Interviewer: What surface does this binder cover on its target, the molybdenum cofactor biosynthesis protein MoaE from a Vulcanimicrobiota bacterium?

Designer: A patch spanning helix, strand and loop, where tyrosine, methionine and tryptophans lie beside several glutamates. The binder is a 64-residue, three-helix minibinder. Every structure and outcome here is predicted, with no binding measured.

Interviewer: The target sequence is: MNSVLELVDIVYEPIDPGRLEATRRPCDGAAVTFFGRVRGYADDARSIAALSYESYEPMARAELGAIAREARERYGDVNVAIVHRVGDVLPGEISVGIVVSAAHRAAAFDACRYAIEEVKRRAPIWKKERYADGASAWKENSAP

The starting binder, our first baseline, is: GIKELDKEAVSLYVKIRDLKKEKNPDKKELNRLKKEAAKVLFKIFKIGGKMEIYRLFVRHIFKD

In silico complex, binder last:
Amino acid sequence: MNSVLELVDIVYEPIDPGRLEATRRPCDGAAVTFFGRVRGYADDARSIAALSYESYEPMARAELGAIAREARERYGDVNVAIVHRVGDVLPGEISVGIVVSAAHRAAAFDACRYAIEEVKRRAPIWKKERYADGASAWKENSAP
Amino acid sequence: GIKELDKEAVSLYVKIRDLKKEKNPDKKELNRLKKEAAKVLFKIFKIGGKMEIYRLFVRHIFKD
């Protein structure tokens, strides 16, 4: 019998992939990892200097926890880790990391896809793109 | 204080989330909860001086 190793967190420091990967259980034969990274250029080709992420952390943490629980309810015995960075995140750096581990790959893939889509849809986490020319704009999450 | 406002805001948000999951959610109760959450969030973000984020949050809560 394996205990659930849940990790949901909002952090200001760079996301450590090892922290997420450490949540895998001995019974888990599969893991799926998703990293969202800050792109160097916006869709309109403007050079991105940074993304500034803002959140209301109490609600963001509650929502990440709910998403992790839902993934377990929907896809069975999966272990879900979700960490989102807030504050200024530079091009190339990880803004959100998700690791889902499970006995087999189908559940791991399905739960990971569910988790990232629900984070994008539901979490009260907003980004402001700051461009090299000094302009900025708040951006909504992209469609799937 | 601010800790009590945070607890109230999270409680309302959880109620809103749970109601949205129902097959046929009570729209009047959902709207009531959303309005209540907006009032609590206004107090929180006014204290923190982050009214731009408040407007984003209200848009988020009232999104279908």

Substitutions are always in the binder, and the residues they contact are the target's. We begin with R to W at position 17 and I to V at position 53. R17 forms a salt bridge with E63 and touches A66, while I53 rests on E54, W126 and W138. Is this beneficial?

Designer: No, it is predicted to be highly detrimental. No reliable complex emerges. Losing the salt bridge or trimming the hydrophobic contact could contribute, but the two can't be separated.

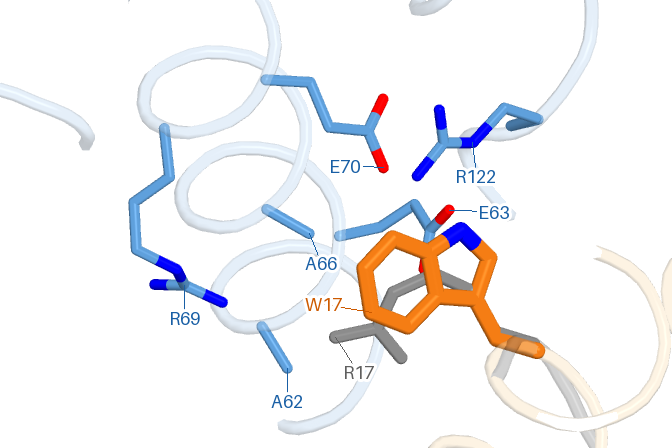
R to W at position 17, overlaid on the baseline near E63 and A66, with the old side chain gray, the new orange and target residues blue. Here and below, any dashes link polar atoms that lie close in one sampled model; some don't hold up in repeat predictions, and the text doesn't count them.

Interviewer: Next is D to N at position 6, in the first helix. D6 hydrogen-bonds to Y56 and touches Y56 and P58. Is binding preserved?

Designer: No, predicted binding is reduced. N6 keeps the hydrogen bond but loses P58. A charged carboxylate may be the better partner for the tyrosine.

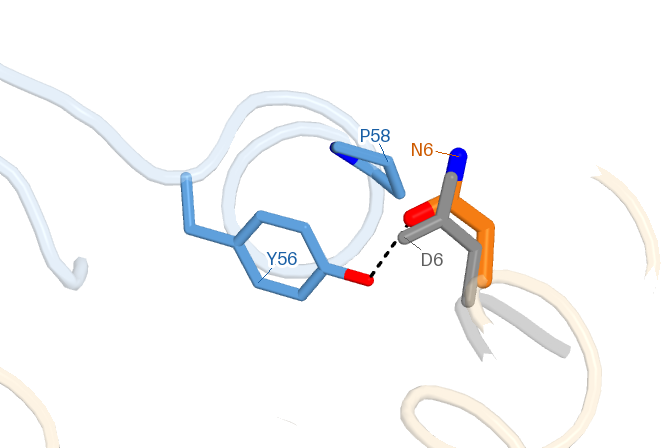
D to N at position 6, beside Y56 and P58.

Interviewer: What do A to Q at position 9 and I to L at position 53 do to affinity? A9 touches Y56, and I53 meets E54 and both tryptophans.

Designer: Nothing meaningful; predicted affinity holds steady and the baseline stays. Q9 still touches Y56, L53 keeps E54 and W138 but not W126, and the binder's L41 loses M59. Both positions seem to allow some variation.

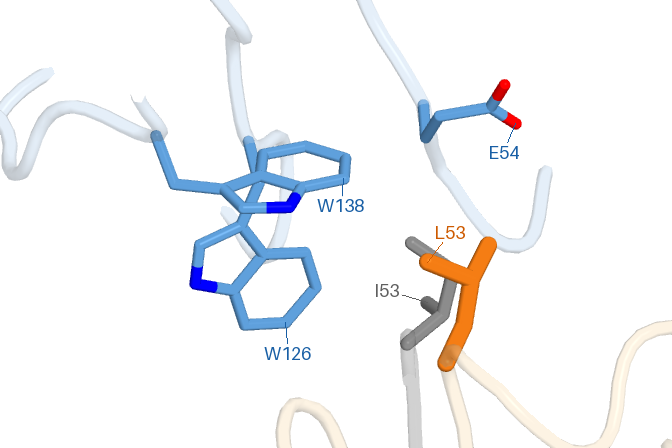
I to L at position 53, with E54, W126 and W138.

Interviewer: L41, in the second helix, lies against Y56 and M59. Could L to R at position 41 boost binding?

Designer: No, predicted binding falls sharply, with no dependable docking. A charge probably suits these largely nonpolar neighbours poorly.

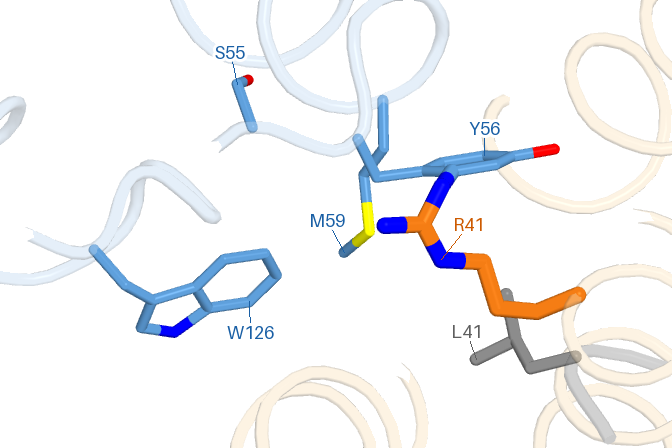
L to R at position 41, near Y56 and M59.

Interviewer: Then comes L to D at that same position 41, with E to R at position 52. E52 touches W138 and hydrogen-bonds to it. Does this help?

Designer: No, the prediction is far worse, and the binder has no settled placement. That fits position 41 disliking either charge, though R52 may share the blame.

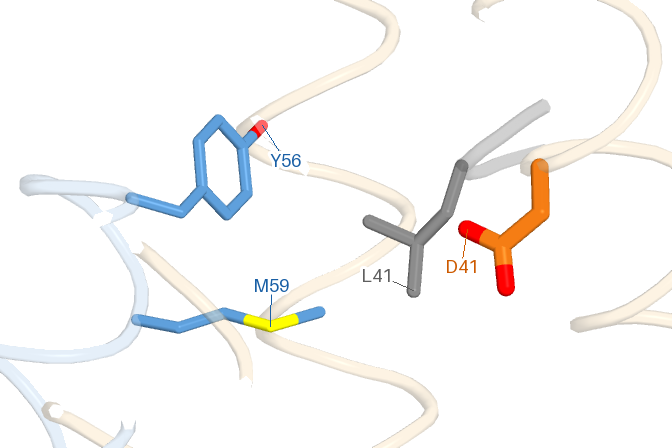
L to D at position 41, overlaid on the baseline near Y56 and M59.

Interviewer: Now R to M at position 17 and R to K at position 59. R17 pairs with E63 but sits near the target's R69 and R122, while R59 has no stable contact. Is binding preserved?

Designer: Preserved and improved in the prediction, so both enter the baseline. M17 lies against A62 and E63, and K59 forms a salt bridge with E140. Relief of charge repulsion, the new ion pair or both could be responsible.

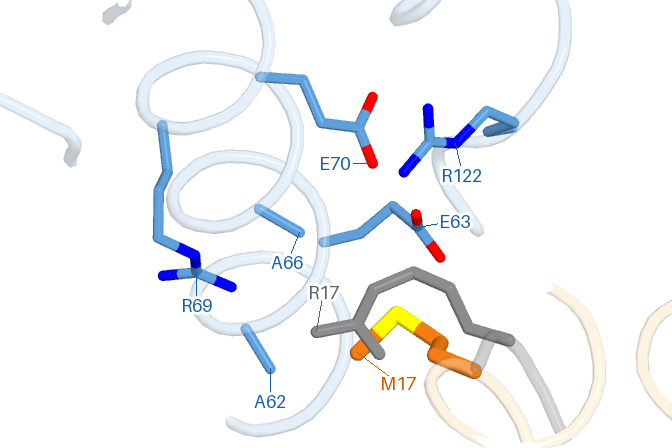
R to M at position 17, among A62, E63, R69 and R122.

Interviewer: How do D to K at position 6 and K to L at position 50 affect affinity? D6 hydrogen-bonds to Y56, and K50, in a loop, pairs with E54.

Designer: They lower predicted affinity greatly, leaving no credible complex. Each removes a polar partner for the target, so either could matter.

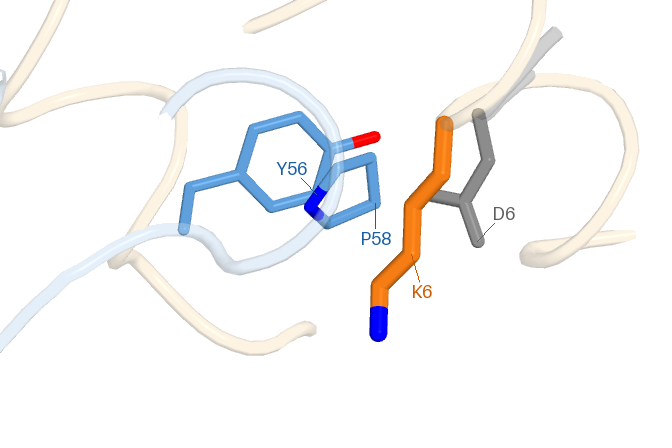
D to K at position 6, overlaid on the baseline near Y56 and P58.

Interviewer: Could K to I at position 21 with E to Y at position 52 strengthen binding? K21 forms a salt bridge with E70, and E52 hydrogen-bonds to W138.

Designer: No, modelled binding is much weaker. I21 makes no lasting contact, Y52 touches W138 and hydrogen-bonds to E54, and the binder's I61 loses M59. The missing salt bridge is a plausible cost, though it isn't isolated.

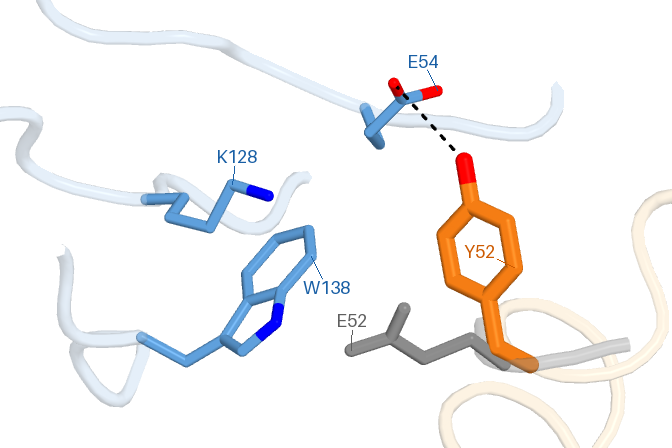
E to Y at position 52, with E54, K128 and W138.

Interviewer: Is D to E at position 6, the hydrogen-bond partner of Y56, beneficial?

Designer: No, it is strongly detrimental in the prediction, which finds no trustworthy arrangement. The charge is unchanged, so side-chain length apparently matters too.

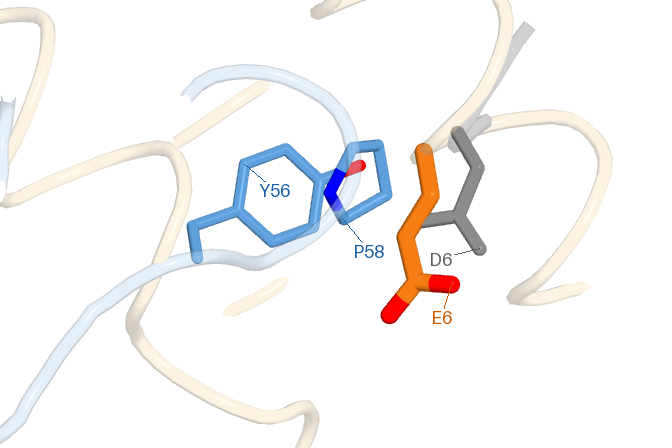
D to E at position 6, overlaid on the baseline near Y56 and P58.

Interviewer: Take I to R at position 44 and F to I at position 57. I44 touches Y56, while F57, in the third helix, contacts S55, Y56, M59, P124 and W126. Does binding survive?

Designer: It is predicted to be greatly reduced. The binder docks differently, and neither new residue holds a contact. Disturbing the hydrophobic cluster around Y56 from both helices may explain it.

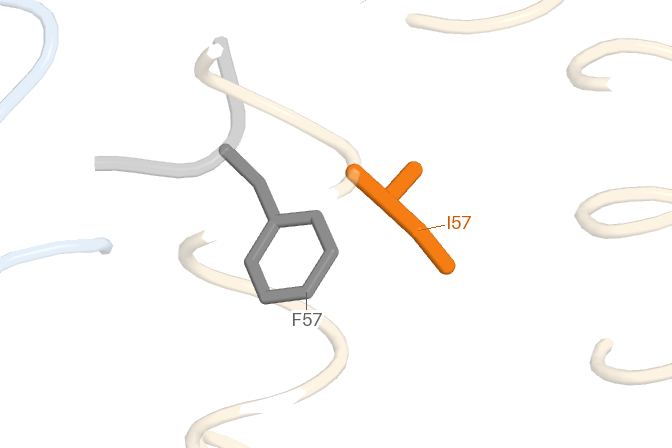
F to I at position 57, with the old binder overlaid on the new placement and no target residue close enough to draw.

Interviewer: What about affinity with F to K at position 45 and E to H at position 52? F45 leans on Y56, and E52 on W138.

Designer: Predicted affinity drops steeply, and no convincing complex forms. Lysine is probably a poor replacement for a ring against tyrosine, but histidine's share is unknown.

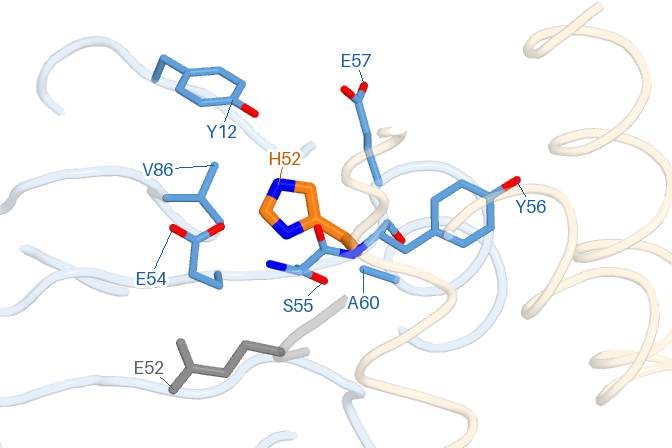
E to H at position 52, overlaid on the baseline near E54, S55 and Y56.

Interviewer: Could D to F at position 6 and F to Q at position 57 boost binding? Both original residues touch Y56, and F57 also reaches M59 and W126.

Designer: No, binding is expected to fall heavily, with the docking unresolved. The pair removes a hydrogen bond and puts a polar group into a hydrophobic contact, either of which could hurt.

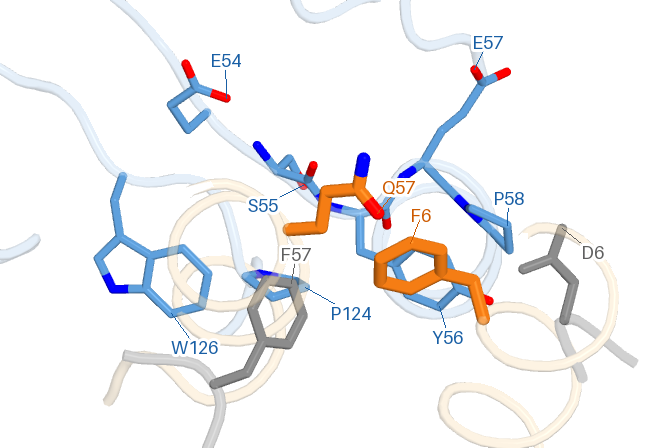
D to F at position 6 and F to Q at position 57, overlaid on the baseline near Y56, P58 and W126.

Interviewer: Are L to F at position 5 and Y to A at position 13 helpful? L5 only grazes Y56, whereas Y13 lies against M59 and hydrogen-bonds to E63.

Designer: No, together they are computed to be very harmful, giving no reliable placement. Alanine offers neither the ring nor the hydroxyl, making it the likelier cause, though that is inference.

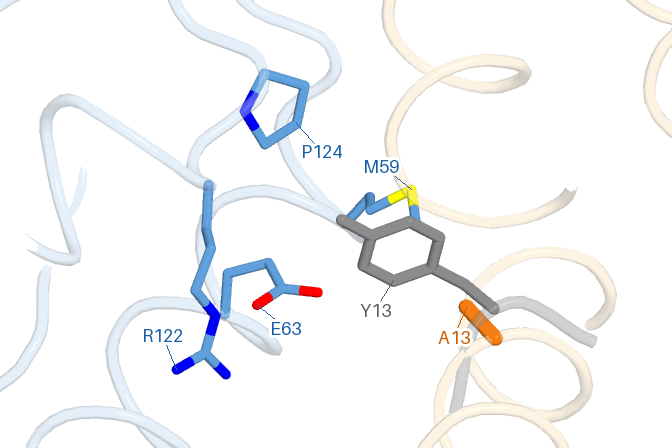
Y to A at position 13, with M59, E63, R122 and P124.

Interviewer: L56 rests on W126 and W138. Is binding preserved with L to W at position 56?

Designer: No, predicted binding is much reduced. The binder shifts, and W56 meets M59, E63, P124 and W126, hydrogen-bonding to the R122 backbone. Some other contacts form, but the binder's A9 loses Y56 and its M17 loses A62 and E63. The large ring seems to find room at the expense of the overall fit.

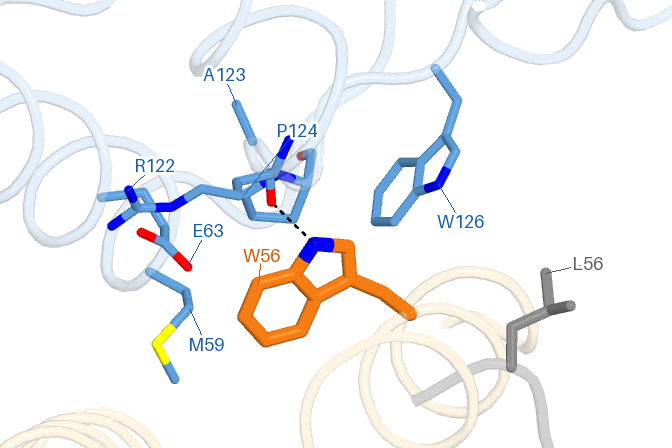
L to W at position 56, with the old binder overlaid on the new placement near M59, R122 and W126.

Interviewer: What do F to W at position 45 and I to V at position 53 do? F45 touches Y56, and I53 touches E54 and W138.

Designer: They lower predicted affinity sharply, and the complex becomes uncertain. Tryptophan may crowd Y56, or valine may be too short.

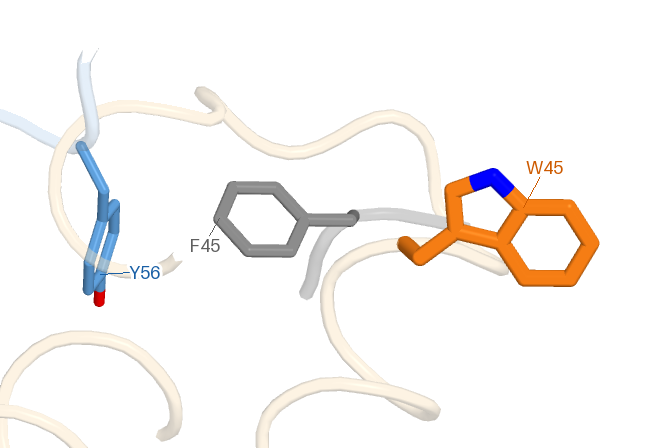
F to W at position 45, overlaid on the baseline beside Y56.

Interviewer: H60 hydrogen-bonds to the R122 backbone and touches R122, P124 and W126. Could H to N at position 60 improve binding?

Designer: No, predicted binding weakens greatly. N60 retains only W126. The binder's I53 gains W126, but its M17 and I61 lose their contacts. Histidine's ring probably supplies both reach and packing surface that asparagine lacks.

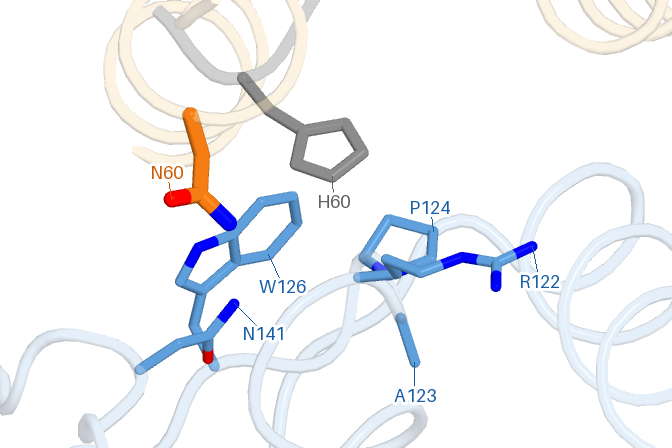
H to N at position 60, with R122, P124 and W126.

Interviewer: Is F to L at position 45, against Y56, beneficial?

Designer: No, it is predicted to be severely detrimental, with no well-defined docking. Hydrophobicity alone seems insufficient here; phenylalanine's size and flat shape likely matter.

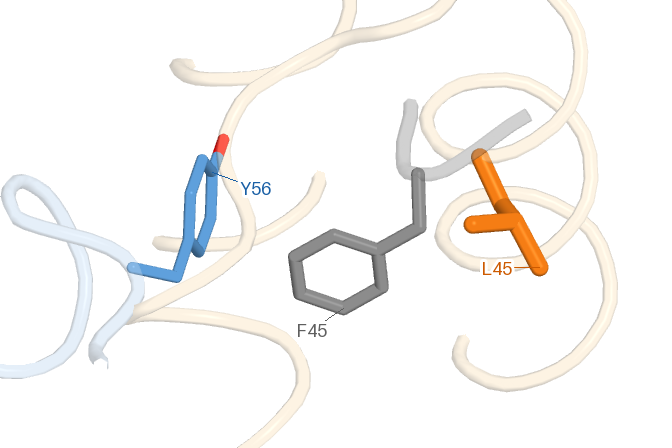
F to L at position 45, overlaid on the baseline beside Y56.

Interviewer: And F to L at position 57, where the ring contacts S55, Y56, M59, P124 and W126? Is binding preserved?

Designer: Preserved and improved, by prediction, so L57 joins the baseline. It keeps Y56, M59 and W126. Elsewhere in the binder, K21 now also lies against E70, while A9 loses Y56 and K59 loses its salt bridge. The contacts don't explain the gain, though leucine may simply fit more easily.

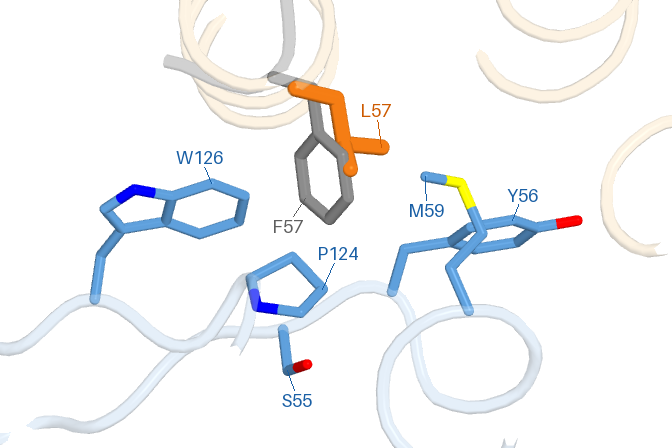
F to L at position 57, with Y56, M59, P124 and W126.

Interviewer: What do I to L at position 53 and L to K at position 56 do to affinity? I53 now touches only E54, and L56 rests on W126 and W138.

Designer: They raise predicted affinity, and both are kept. L53 contacts E54, S55 and W126. K56 retains both tryptophans and adds a salt bridge to E54, although the binder's E52 loses W138 and its H60 no longer leans on R122. Lysine plausibly lays its carbon chain along the rings while its tip reaches the acid, but neither substitution is isolated.

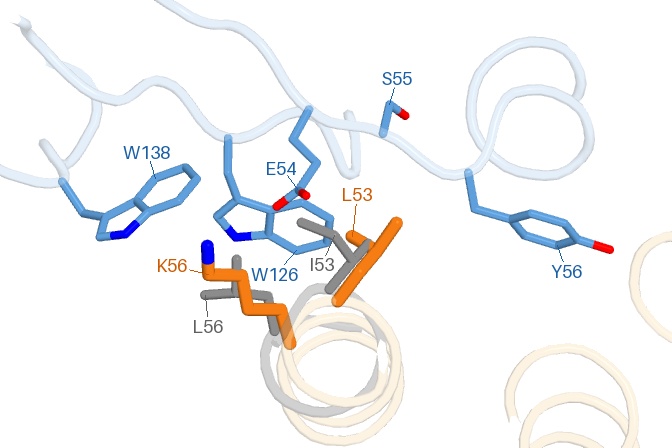
I to L at position 53 and L to K at position 56, with E54, W126 and W138.

Interviewer: Which design is best overall?

Designer: That last baseline, carrying M17, L53, K56, L57 and K59. It is predicted to bind far better than the start, with a confidently modelled interface.

Its sequence is: GIKELDKEAVSLYVKIMDLKKEKNPDKKELNRLKKEAAKVLFKIFKIGGKMELYRKLVKHIFKD

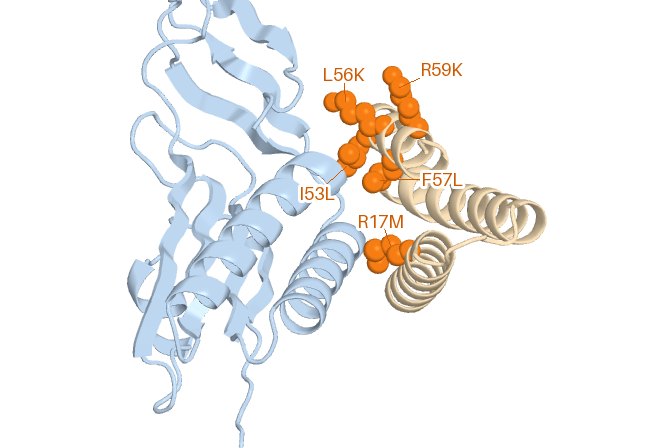
The final complex, with the target pale blue, the binder pale orange and the changed side chains as orange spheres.

Interviewer: So what does this target want from a binder?

Designer: The predictions favor a closely fitted hydrophobic cluster around the target's Y56 and M59, supplied by the binder's L41, I44, F45 and L57. They also favor short, acidic D6 for hydrogen bonding to Y56, and the H60 ring for the R122 backbone and W126.

Along the target's helix, the best design uses Y13 and uncharged M17 beside E63, with K21 pairing with E70. At the strands, L53 and K56 cover W126 and E54. These choices rest on paired substitutions, so they are less certain.

The predictions argue against charge at position 41, replacing D6 or F45 even conservatively, asparagine at position 60, and a bulky ring at position 56.